An arginine on a loop stood out in the otherwise mostly helical site on this target, a DUF1841 family protein from Candidatus Berkiella cookevillensis (the sequence may be just one domain). The binder was a 79-residue helical minibinder. All structures and outcomes here came from a structure prediction model, and real binding may differ.

Target sequence: MMENFNHQDTRKVFFEAWQKELHSQPVTPLEGIIVDVLKRHPEYQSIFSHQEAFENFQINLKNGGVNPFFHLSLHVAILEQVNANRPNGIKEIFVRLHNKYHDQTEVEHKMMEVLAQLLHDAAHKPEFLADDSEYLERLKRLFR

Starting binder: MSEELERREKIEFLADLFFDFLQEMGLSLPSESEEELIEQAVEFAEEAEDESTDSMFDLLKLAIKFFVEKLRKKEEEEE

Predicted complex (target, then binder):
């Protein structure tokens, strides 16, 4: 039934991807994006640099510690969306925002804030994701 | 690595992202374990397969649809 499928702890995927980067091992496309995000977040890299640090962090999460994985995972999603230009037009929005703010990481974080709010709204009204237009319109508000 | 394994990996990643998001919002999740819910989300997304469901954005929408439907069914059972 579940012999070749087990839920992968997303936190473990970040650890494994960073370990591959540190040891110059090949990465999958998703792992490559994860590595890129972690390079943008040096404040979180130490969590994934050593097995002991990762294990201590996992314990802290279970005891109510701060969970950066939502932030990191949201950043991964933004990078993949822009790289793939899905939804269609998001890459052009990214370029225009970069021209306004002149800081790629700042633009990415602003887009993450929009996506987080959209996810919040969609948890109550999933029709907000029925097509891409609502998301893209919210992103365009950042031009102002 | 097959496209099916990469797609499954993406679905798992996005389902876990949204699961964590719901917990941070304080929404009442079904009583099933996180592992079981993620597995169900993967099966849901695989059954909903069409030609447009390989980007992380499209897969995120499927994961959201799964969890929202789960929350709604739980609310109906509690009535």
């Amino acid at each position: 039934m579940m012999e070749n499928f087990n839920h992968q702890d997303t936190r473990k995927v970040f650890f494994e991807a960073w370990q591959k980067e540190l040891h110059s091992q090949p990465v999958t496309p998703l792992e490559g994006i994860i590595v890129d995000v972690l390079k943008r977040h040096p404040e979180y890299q130490s969590i994934f640099s050593h097995q002991e640090a990762f294990e201590n962090f996992q314990i802290n999460l279970k005891n109510g510690g701060v969970n950066p994985f939502f932030h990191l995972s949201l950043h991964v999603a933004i990078l993949e969306q822009v790289n793939a230009n899905r939804p269609n037009g998001i890459k052009e929005i990214f370029v225009r925002l970069h021209n306004k703010y002149h800081d790629q990481t700042e633009v990415e974080h602003k887009m993450m804030e929009v996506l987080a709010q959209l996810l919040h709204d969609a948890a109550h009204k999933p029709e907000f994701l029925a097509d891409d237009s609502e998301y893209l319109e919210r992103l365009k508000r950042l031009f102002r | 690595m097959s496209e099916e394994l990469e797609r499954r990996e993406k679905i798992e990643f996005l389902a876990d992202l949204f699961f964590d998001f719901l917990q941070e919002m304080g929404l009442s999740l079904p009583s099933e374990s996180e592992e079981e819910l993620i597995e169900q989300a993967v099966e849901f997304a695989e059954e909903a397969e069409d030609e447009s469901t390989d980007s992380m954005f499209d897969l995120l929408k499927l994961a959201i649809k799964f969890f929202v439907e789960k929350l709604r069914k739980k609310e109906e059972e509690e009535e």

That arginine, the target's Arg86, formed a salt bridge with binder Asp58. The binder's first helix lay against target Phe14, Leu30, Phe70 and Ser73, its third met target Glu80, Leu129 and Tyr135, and both touched target Leu119. Each step made one or more replacements in the incumbent, meaning the best binder so far, and was judged against it.

## Step 1: Leu17Tyr

Leu17Tyr was predicted to impair binding. Like leucine, this first-helix tyrosine rested on target Phe70 and Ser73, but binder Phe13 lost target Ser73 and Val76, and binder Phe18 lost target Ala123. The bulky ring may have crowded its neighbors away from the surface.

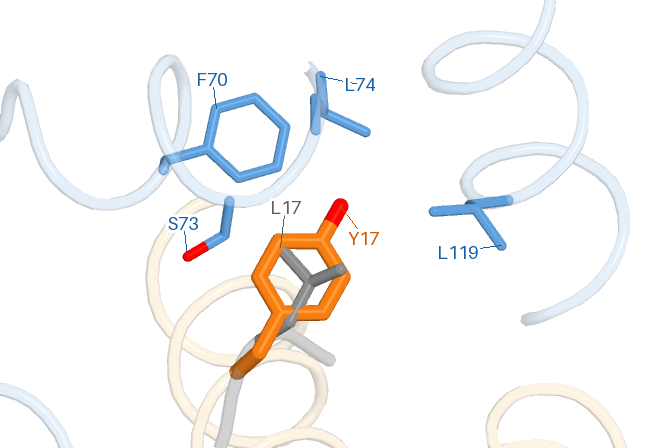
Leu17Tyr, with the old side chain in gray, the new one in orange, and target Phe70, Ser73, Leu74 and Leu119 in blue. The close-ups each come from a single predicted structure, whose polar contacts are dashed; some don't hold up in repeat predictions, and the text doesn't count them.

## Step 2: Met56Tyr

Met56Tyr gave a poorer predicted binder. In the third helix, methionine had touched target Leu30 and Glu80, with a backbone hydrogen bond to the latter. Tyrosine kept only the packing against Glu80, and binder Glu6 and Phe18 lost target Pro29 and Ala123, respectively. A rigid ring probably could not follow methionine's path.

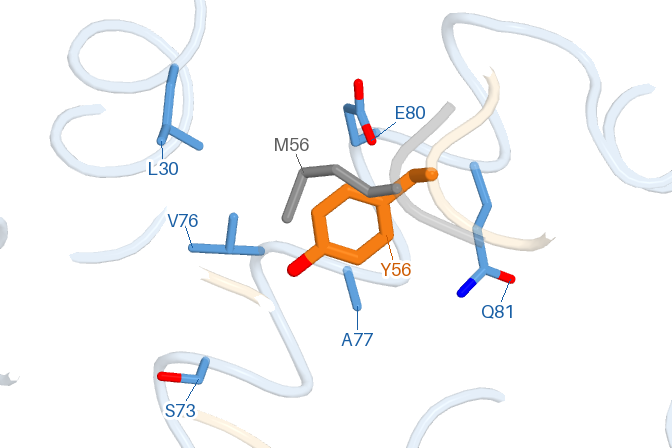
Met56Tyr beside target Leu30, Val76, Glu80 and Gln81.

## Step 3: Leu17Ile

With Leu17Ile, predicted binding was impaired. Isoleucine still met target Phe70 and Ser73, and binder Glu24 even gained target Asn67, so the contacts did not explain the result. Branching next to the backbone may have been awkward here, as it often is in helices.

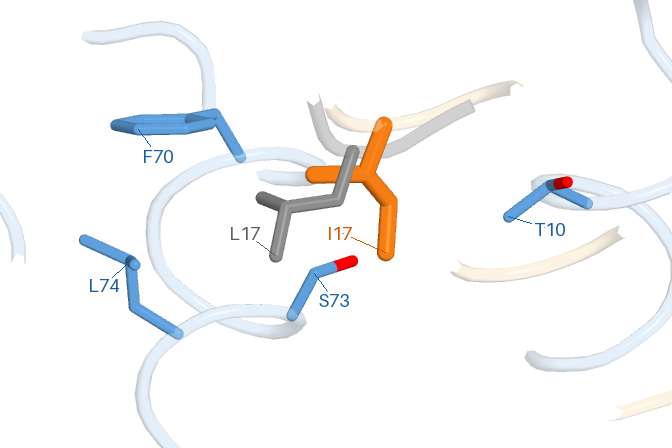
Leu17Ile near target Phe70, Ser73 and Leu74.

## Step 4: Glu9Ser

Glu9Ser left predicted binding about the same, and the incumbent stayed. The first-helix glutamate had sat near the like-charged target Glu31, whereas serine merely grazed target Leu30. Binder Glu6 gained a hydrogen bond to that leucine's backbone, and binder Met56 reached target Val76. The repulsion had apparently cost little.

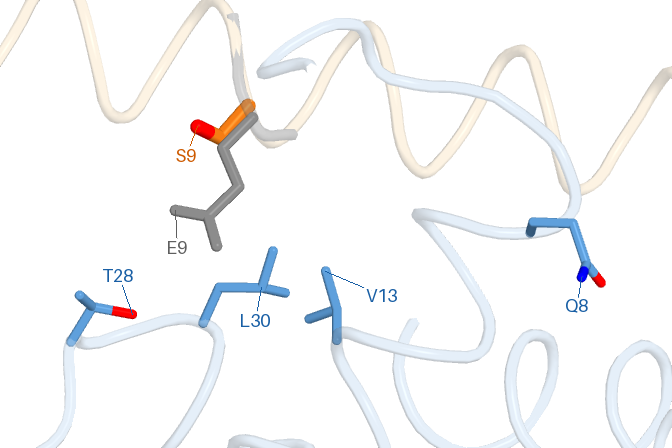
Glu9Ser with target Val13, Thr28 and Leu30.

## Step 5: Met56Leu

Met56Leu made the design a poorer predicted binder. Leucine kept the backbone hydrogen bond to target Glu80 but packed against target Val76 instead of Leu30 and Glu80. Binder Phe57 gained target Leu115, while binder Glu6, Leu17 and Phe18 lost target Pro29, Phe70 and Leu119, respectively. Hydrophobicity without methionine's reach seemed insufficient.

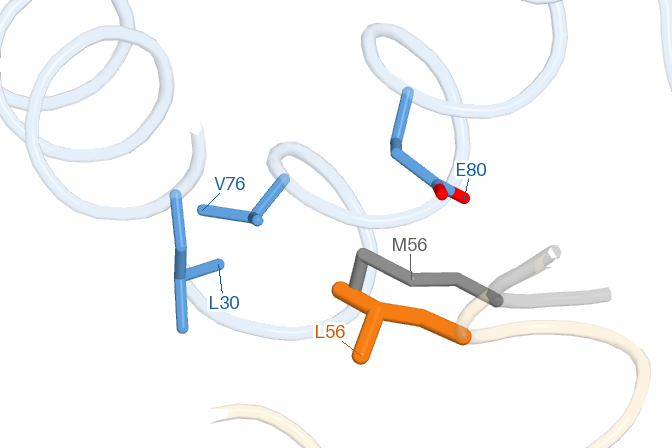
Met56Leu among target Leu30, Val76 and Glu80.

## Step 6: Asp54Glu

Asp54Glu made no real difference to predicted binding and was not kept. Neither acid held a lasting target contact from this loop before the third helix. Small gains elsewhere, binder Met25 on target His124 and binder Met56 on target Val76, brought no clear benefit.

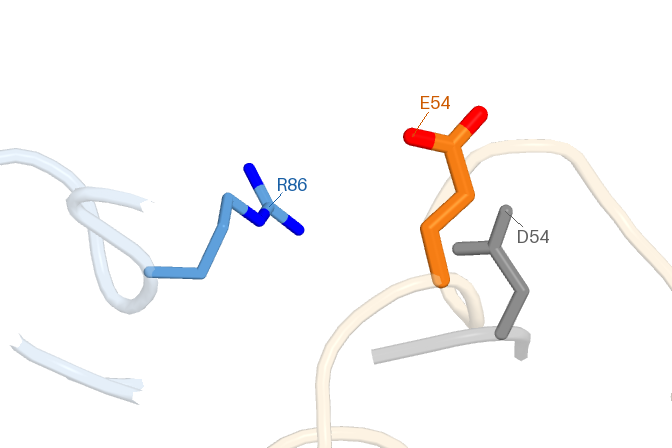
Asp54Glu and target Arg86.

## Step 7: Glu9Tyr

Predicted binding was essentially unchanged by Glu9Tyr, so the incumbent stood. Tyrosine removed the charge near target Glu31 but only brushed target Phe5 and Leu30, and binder Phe13 lost its contact with that leucine. With small and large side chains faring alike, position 9 looked permissive.

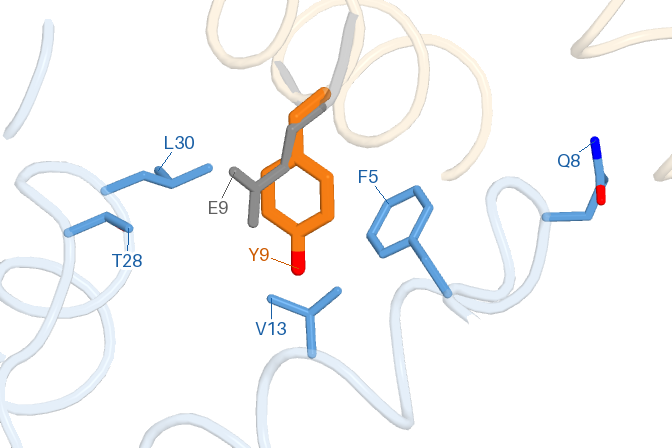
Glu9Tyr near target Phe5, Thr28 and Leu30.

## Step 8: Leu17Met

Leu17Met was predicted to improve binding, and this design became the incumbent. Methionine lay on target Phe70 and Ser73, just as leucine, tyrosine and isoleucine had, so the identity of its partners could not explain the gain. As the only flexible, unbranched chain of the four, it may have settled against them most easily.

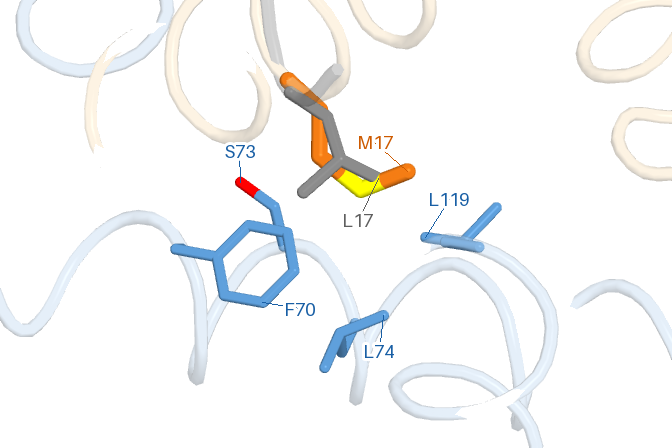
Leu17Met facing target Phe70, Ser73, Leu74 and Leu119.

## Step 9: Glu6Asn, Met25Asn, Phe57Leu

Together, Glu6Asn, Met25Asn and Phe57Leu were predicted to impair binding severely. In the first helix, Asn6 gave up target Pro29, and Asn25 gave up target His120 and Ala123. In the third, Leu57 retained phenylalanine's partners, target Gln81, Pro87 and Tyr135. Binder Asp58 also lost its salt bridge to target Arg86, and binder Met56 lost target Leu30. Three shorter side chains plausibly loosened the fit, though none could be blamed individually.

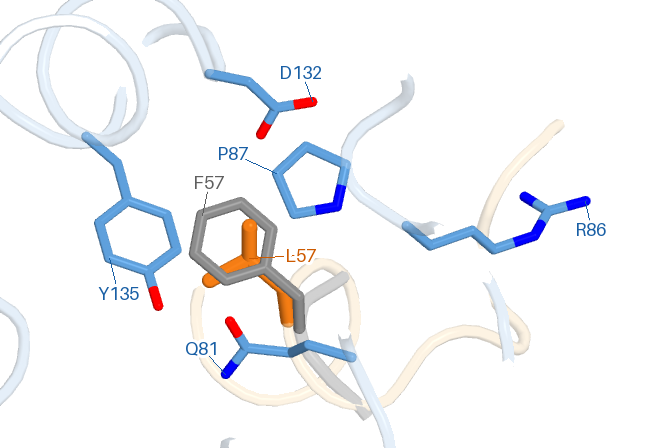
Phe57Leu with target Gln81, Arg86, Pro87 and Tyr135.

## Step 10: Met56Leu

Met56Leu, now alongside Met17, again yielded a poorer predicted binder. Leucine packed against target Val76 and Glu80 and kept the backbone hydrogen bond, but did not reach target Leu30. Binder Phe18 also came away from target Leu119 and Ala123. The repeat strengthened the case that methionine's length mattered.

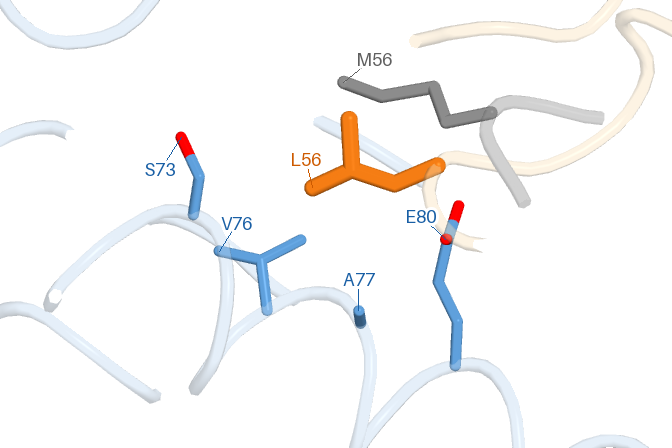
Met56Leu near target Val76, Ala77 and Glu80, with the old binder laid onto the new pose.

## Step 11: Glu12Val, Phe18Met, Leu60Ala

The combination of Glu12Val, Phe18Met and Leu60Ala was a far poorer predicted binder. Position 12 stayed peripheral, exchanging a light touch on target Phe5 and His7 for one on target Thr10. Binder Phe18 had covered target Leu119 and Ala123, and binder Leu60 had met Leu119 from the third helix. Neither successor held a stable target contact. Uncovering this hydrophobic patch was the likeliest cause, although the replacements were not tested separately.

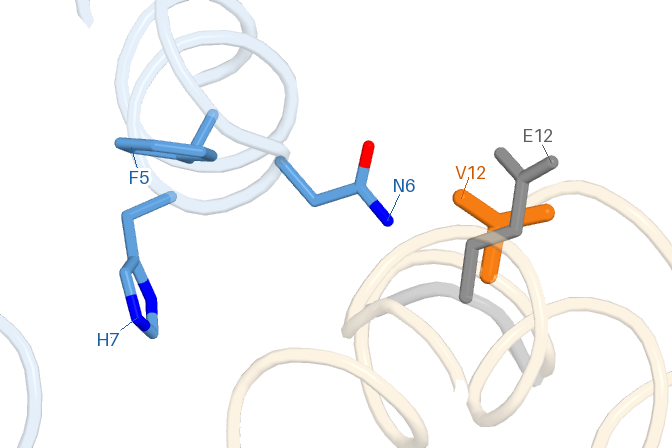
Glu12Val beside target Phe5, Asn6 and His7.

## Step 12: Leu22Val

Leu22Val was predicted to impair binding. Leucine had only skimmed target Ala123, and valine lost even that. Binder Phe18, one helical turn away, lost target Leu119 and Ala123, despite new polar links from binder Glu34 to target Arg11 and binder Thr53 to target Arg86. Leu22 may have helped mainly by supporting Phe18.

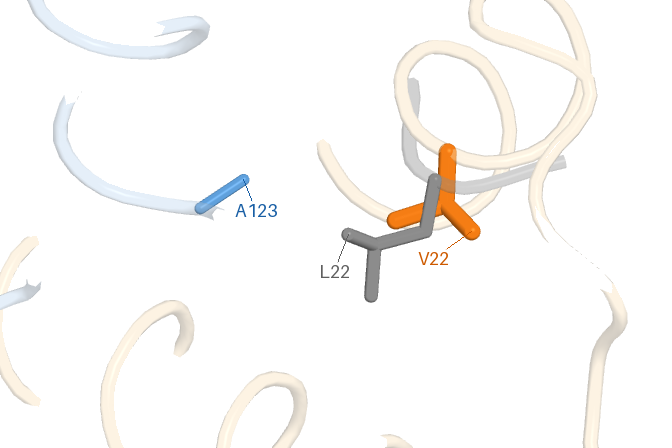
Leu22Val and target Ala123.

## Step 13: Glu24Asp, Met25Tyr, Ile38Asn

Glu24Asp, Met25Tyr and Ile38Asn jointly produced a poorer predicted binder. Asp24 packed against target Phe70, which glutamate had hardly reached, and Tyr25 kept target His120 while trading Ala123 for Phe70. In the second helix, Asn38 exchanged packing on target His7 for a hydrogen bond to its backbone. Binder Phe13 lost target Thr10, binder Asp16 lost its hydrogen bond to that threonine, and binder Phe18 lost target Leu119. These losses may have outweighed the new contacts, but no single replacement was isolated.

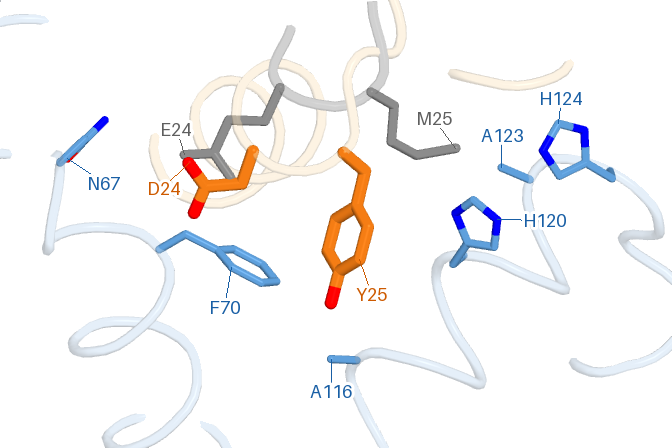
Met25Tyr and Glu24Asp with target Asn67, Phe70, His120 and Ala123.

## Step 14: Glu9Asn, Glu24Gln, Glu39Gln

Glu9Asn, Glu24Gln and Glu39Gln made a better predicted binder, and all three were carried forward. Asn9 shed the repulsion with target Glu31 while loosening contact with target Leu30. Gln24 settled against target Asn67, and Gln39, in the second helix, lost a faint contact with target Asn6 and His7. Binder Glu6 gained a hydrogen bond to the backbone of target Leu30, and binder Met25 and Phe57 gained target His124 and Arg86, respectively.

Trimming negative charge may have suited a site bearing several acidic residues. Still, neutralizing position 9 alone had changed little in earlier steps, so the credit belonged to the set.

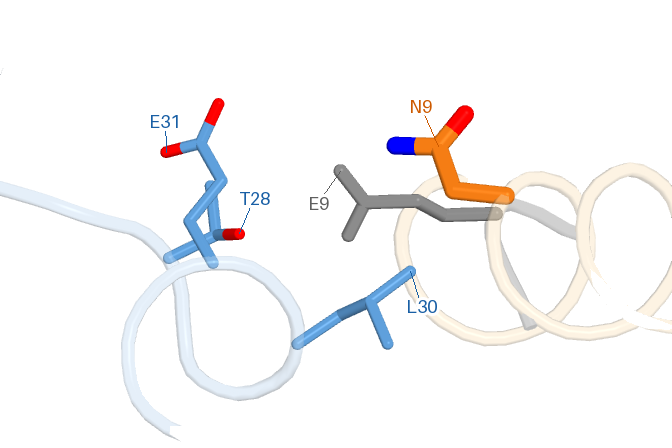
Glu9Asn near target Thr28, Leu30 and Glu31.

## Step 15: Phe13Glu

Phe13Glu was predicted to impair binding sharply. This first-helix phenylalanine had nestled among target Thr10, Phe14, Leu30, Ser73 and Val76. Glutamate kept only Thr10, adding a backbone hydrogen bond, and the binder shifted position. Binder Glu6 lost target Pro29 and Leu30, and binder Met17 lost target Phe70, while binder Asp20 found target Arg11 and Asn67. A charge was probably unwelcome in such a nonpolar pocket.

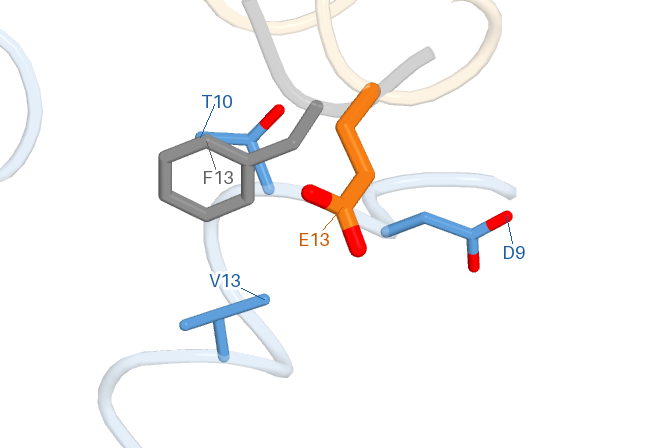
Phe13Glu by target Asp9, Thr10 and Val13, with the old binder superimposed on the new pose.

## Step 16: Phe13Leu

Phe13Leu gave a better predicted binder, which took over as the incumbent. Leucine kept only target Phe14 and Ser73, and binder Asp16 lost its hydrogen bonds to target Thr10. However, binder Glu6 and Lys10 now packed against target Leu30, and Glu6 exchanged target Pro29 for a hydrogen bond to target Thr28. A smaller side chain that was still nonpolar may have let the helix seat more comfortably.

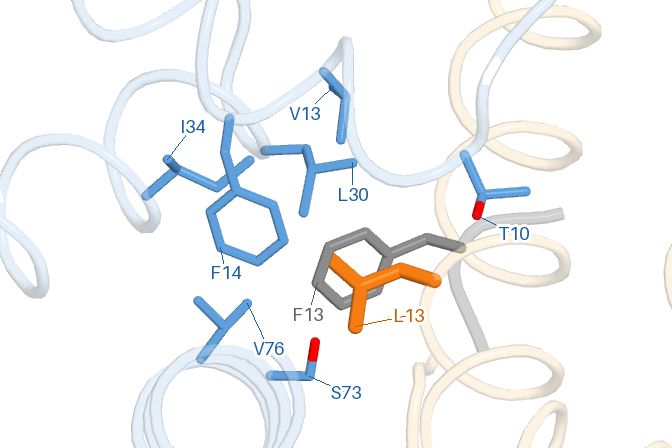
Phe13Leu among target Phe14, Leu30, Ser73 and Val76.

## Step 17: Glu12Lys

After Glu12Lys, predicted binding was much as before, and the replacement was not adopted. Glutamate had made no consistent target contact, whereas lysine formed a salt bridge with target Asp9. Ion pairs at an exposed edge often add little, because water competes for both charges.

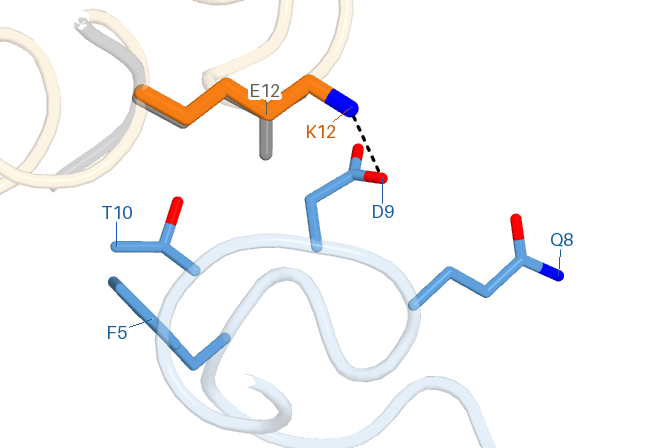
Glu12Lys with target Phe5, Asp9 and Thr10.

## Step 18: Ser55Thr

Ser55Thr was predicted to impair binding. Both side chains leaned on target Arg86 from the loop before the third helix. Binder Asp16, Met56 and Val68 even gained target Thr10, Ala77 and Ala123, respectively, so the contacts offered no explanation. Serine often caps the start of a helix, and the extra methyl group may have strained the local geometry.

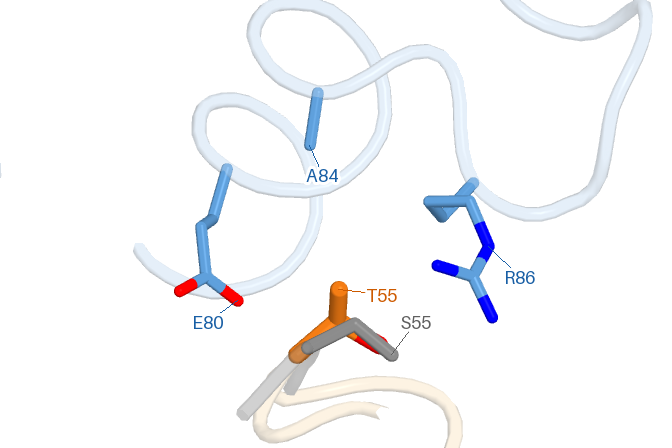
Ser55Thr beside target Glu80, Ala84 and Arg86.

## Step 19: Leu5Glu, Asp16Gln, Met56Leu

The design carrying Leu5Glu, Asp16Gln and Met56Leu was a poorer predicted binder. Position 5 had no sustained target contact either way. Gln16 still packed against target Arg11 but swapped the salt bridge with it for a hydrogen bond to target Thr10. Leu56 kept target Val76 and Glu80 and once more missed Leu30. That echoed the earlier leucine results, though the other replacements could have contributed.

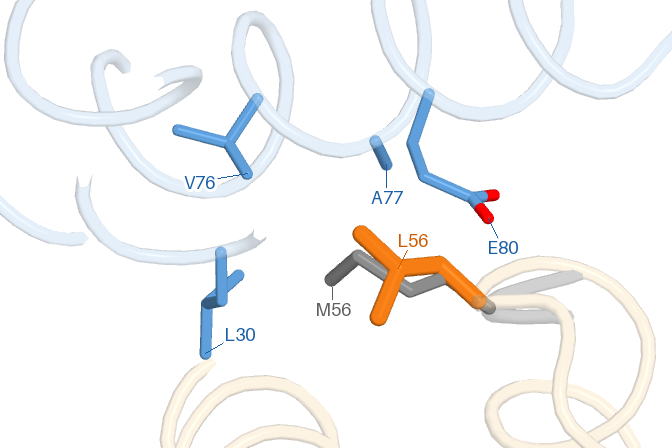
Met56Leu with target Leu30, Val76, Ala77 and Glu80.

## The resulting design

The overall best came from step 16 and carried Glu9Asn, Phe13Leu, Leu17Met, Glu24Gln and Glu39Gln. It was a far better predicted binder than the starting design, with a confidently modelled interface.

Final binder: MSEELERRNKIELLADMFFDFLQQMGLSLPSESEEELIQQAVEFAEEAEDESTDSMFDLLKLAIKFFVEKLRKKEEEEE

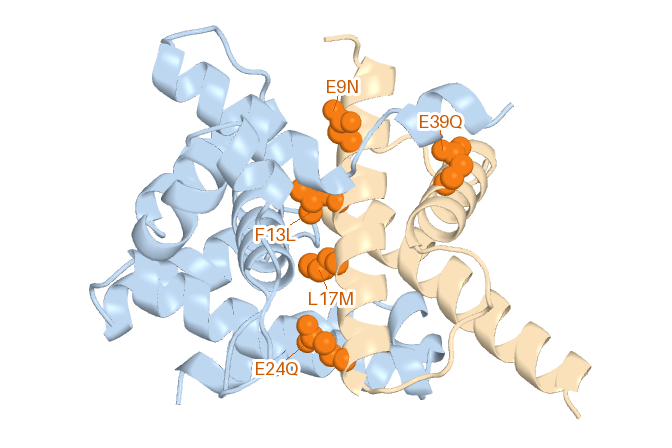
The whole final complex, with the target in pale blue, the binder in pale orange, and side chains that differ from the start as orange spheres.

## What the target wants

The predictions favored well-fitted nonpolar side chains over sheer bulk. Leucine did best at binder position 13, against target Phe14 and Ser73, and methionine did best at 17, against target Phe70, Ser73 and Leu74. Position 56 also favored methionine, the only residue tried there that reached target Leu30 as well as Glu80.

Binder Phe18, Phe21 and Leu60 covered target Leu119, and every step in which Phe18 lost a contact gave poorer predicted binding. Binder Met25 on target His120 and Phe57 on target Gln81, Pro87 and Tyr135 extended the packing, though neither was varied alone. Salt bridges framed it, joining binder Asp16, Asp20 and Glu34 to target Arg11, binder Asp58 to target Arg86, and binder Lys61 to target Asp132, but their individual worth was untested. Neutral amides at binder positions 9, 24 and 39 were favored as a group, while single replacements at 9, 12 and 54 mattered little.

The predictions argued against glutamate at binder position 13, tyrosine or isoleucine at 17, valine at 22, threonine at 55, tyrosine or leucine at 56, and combinations that stripped hydrophobic cover from target Leu119.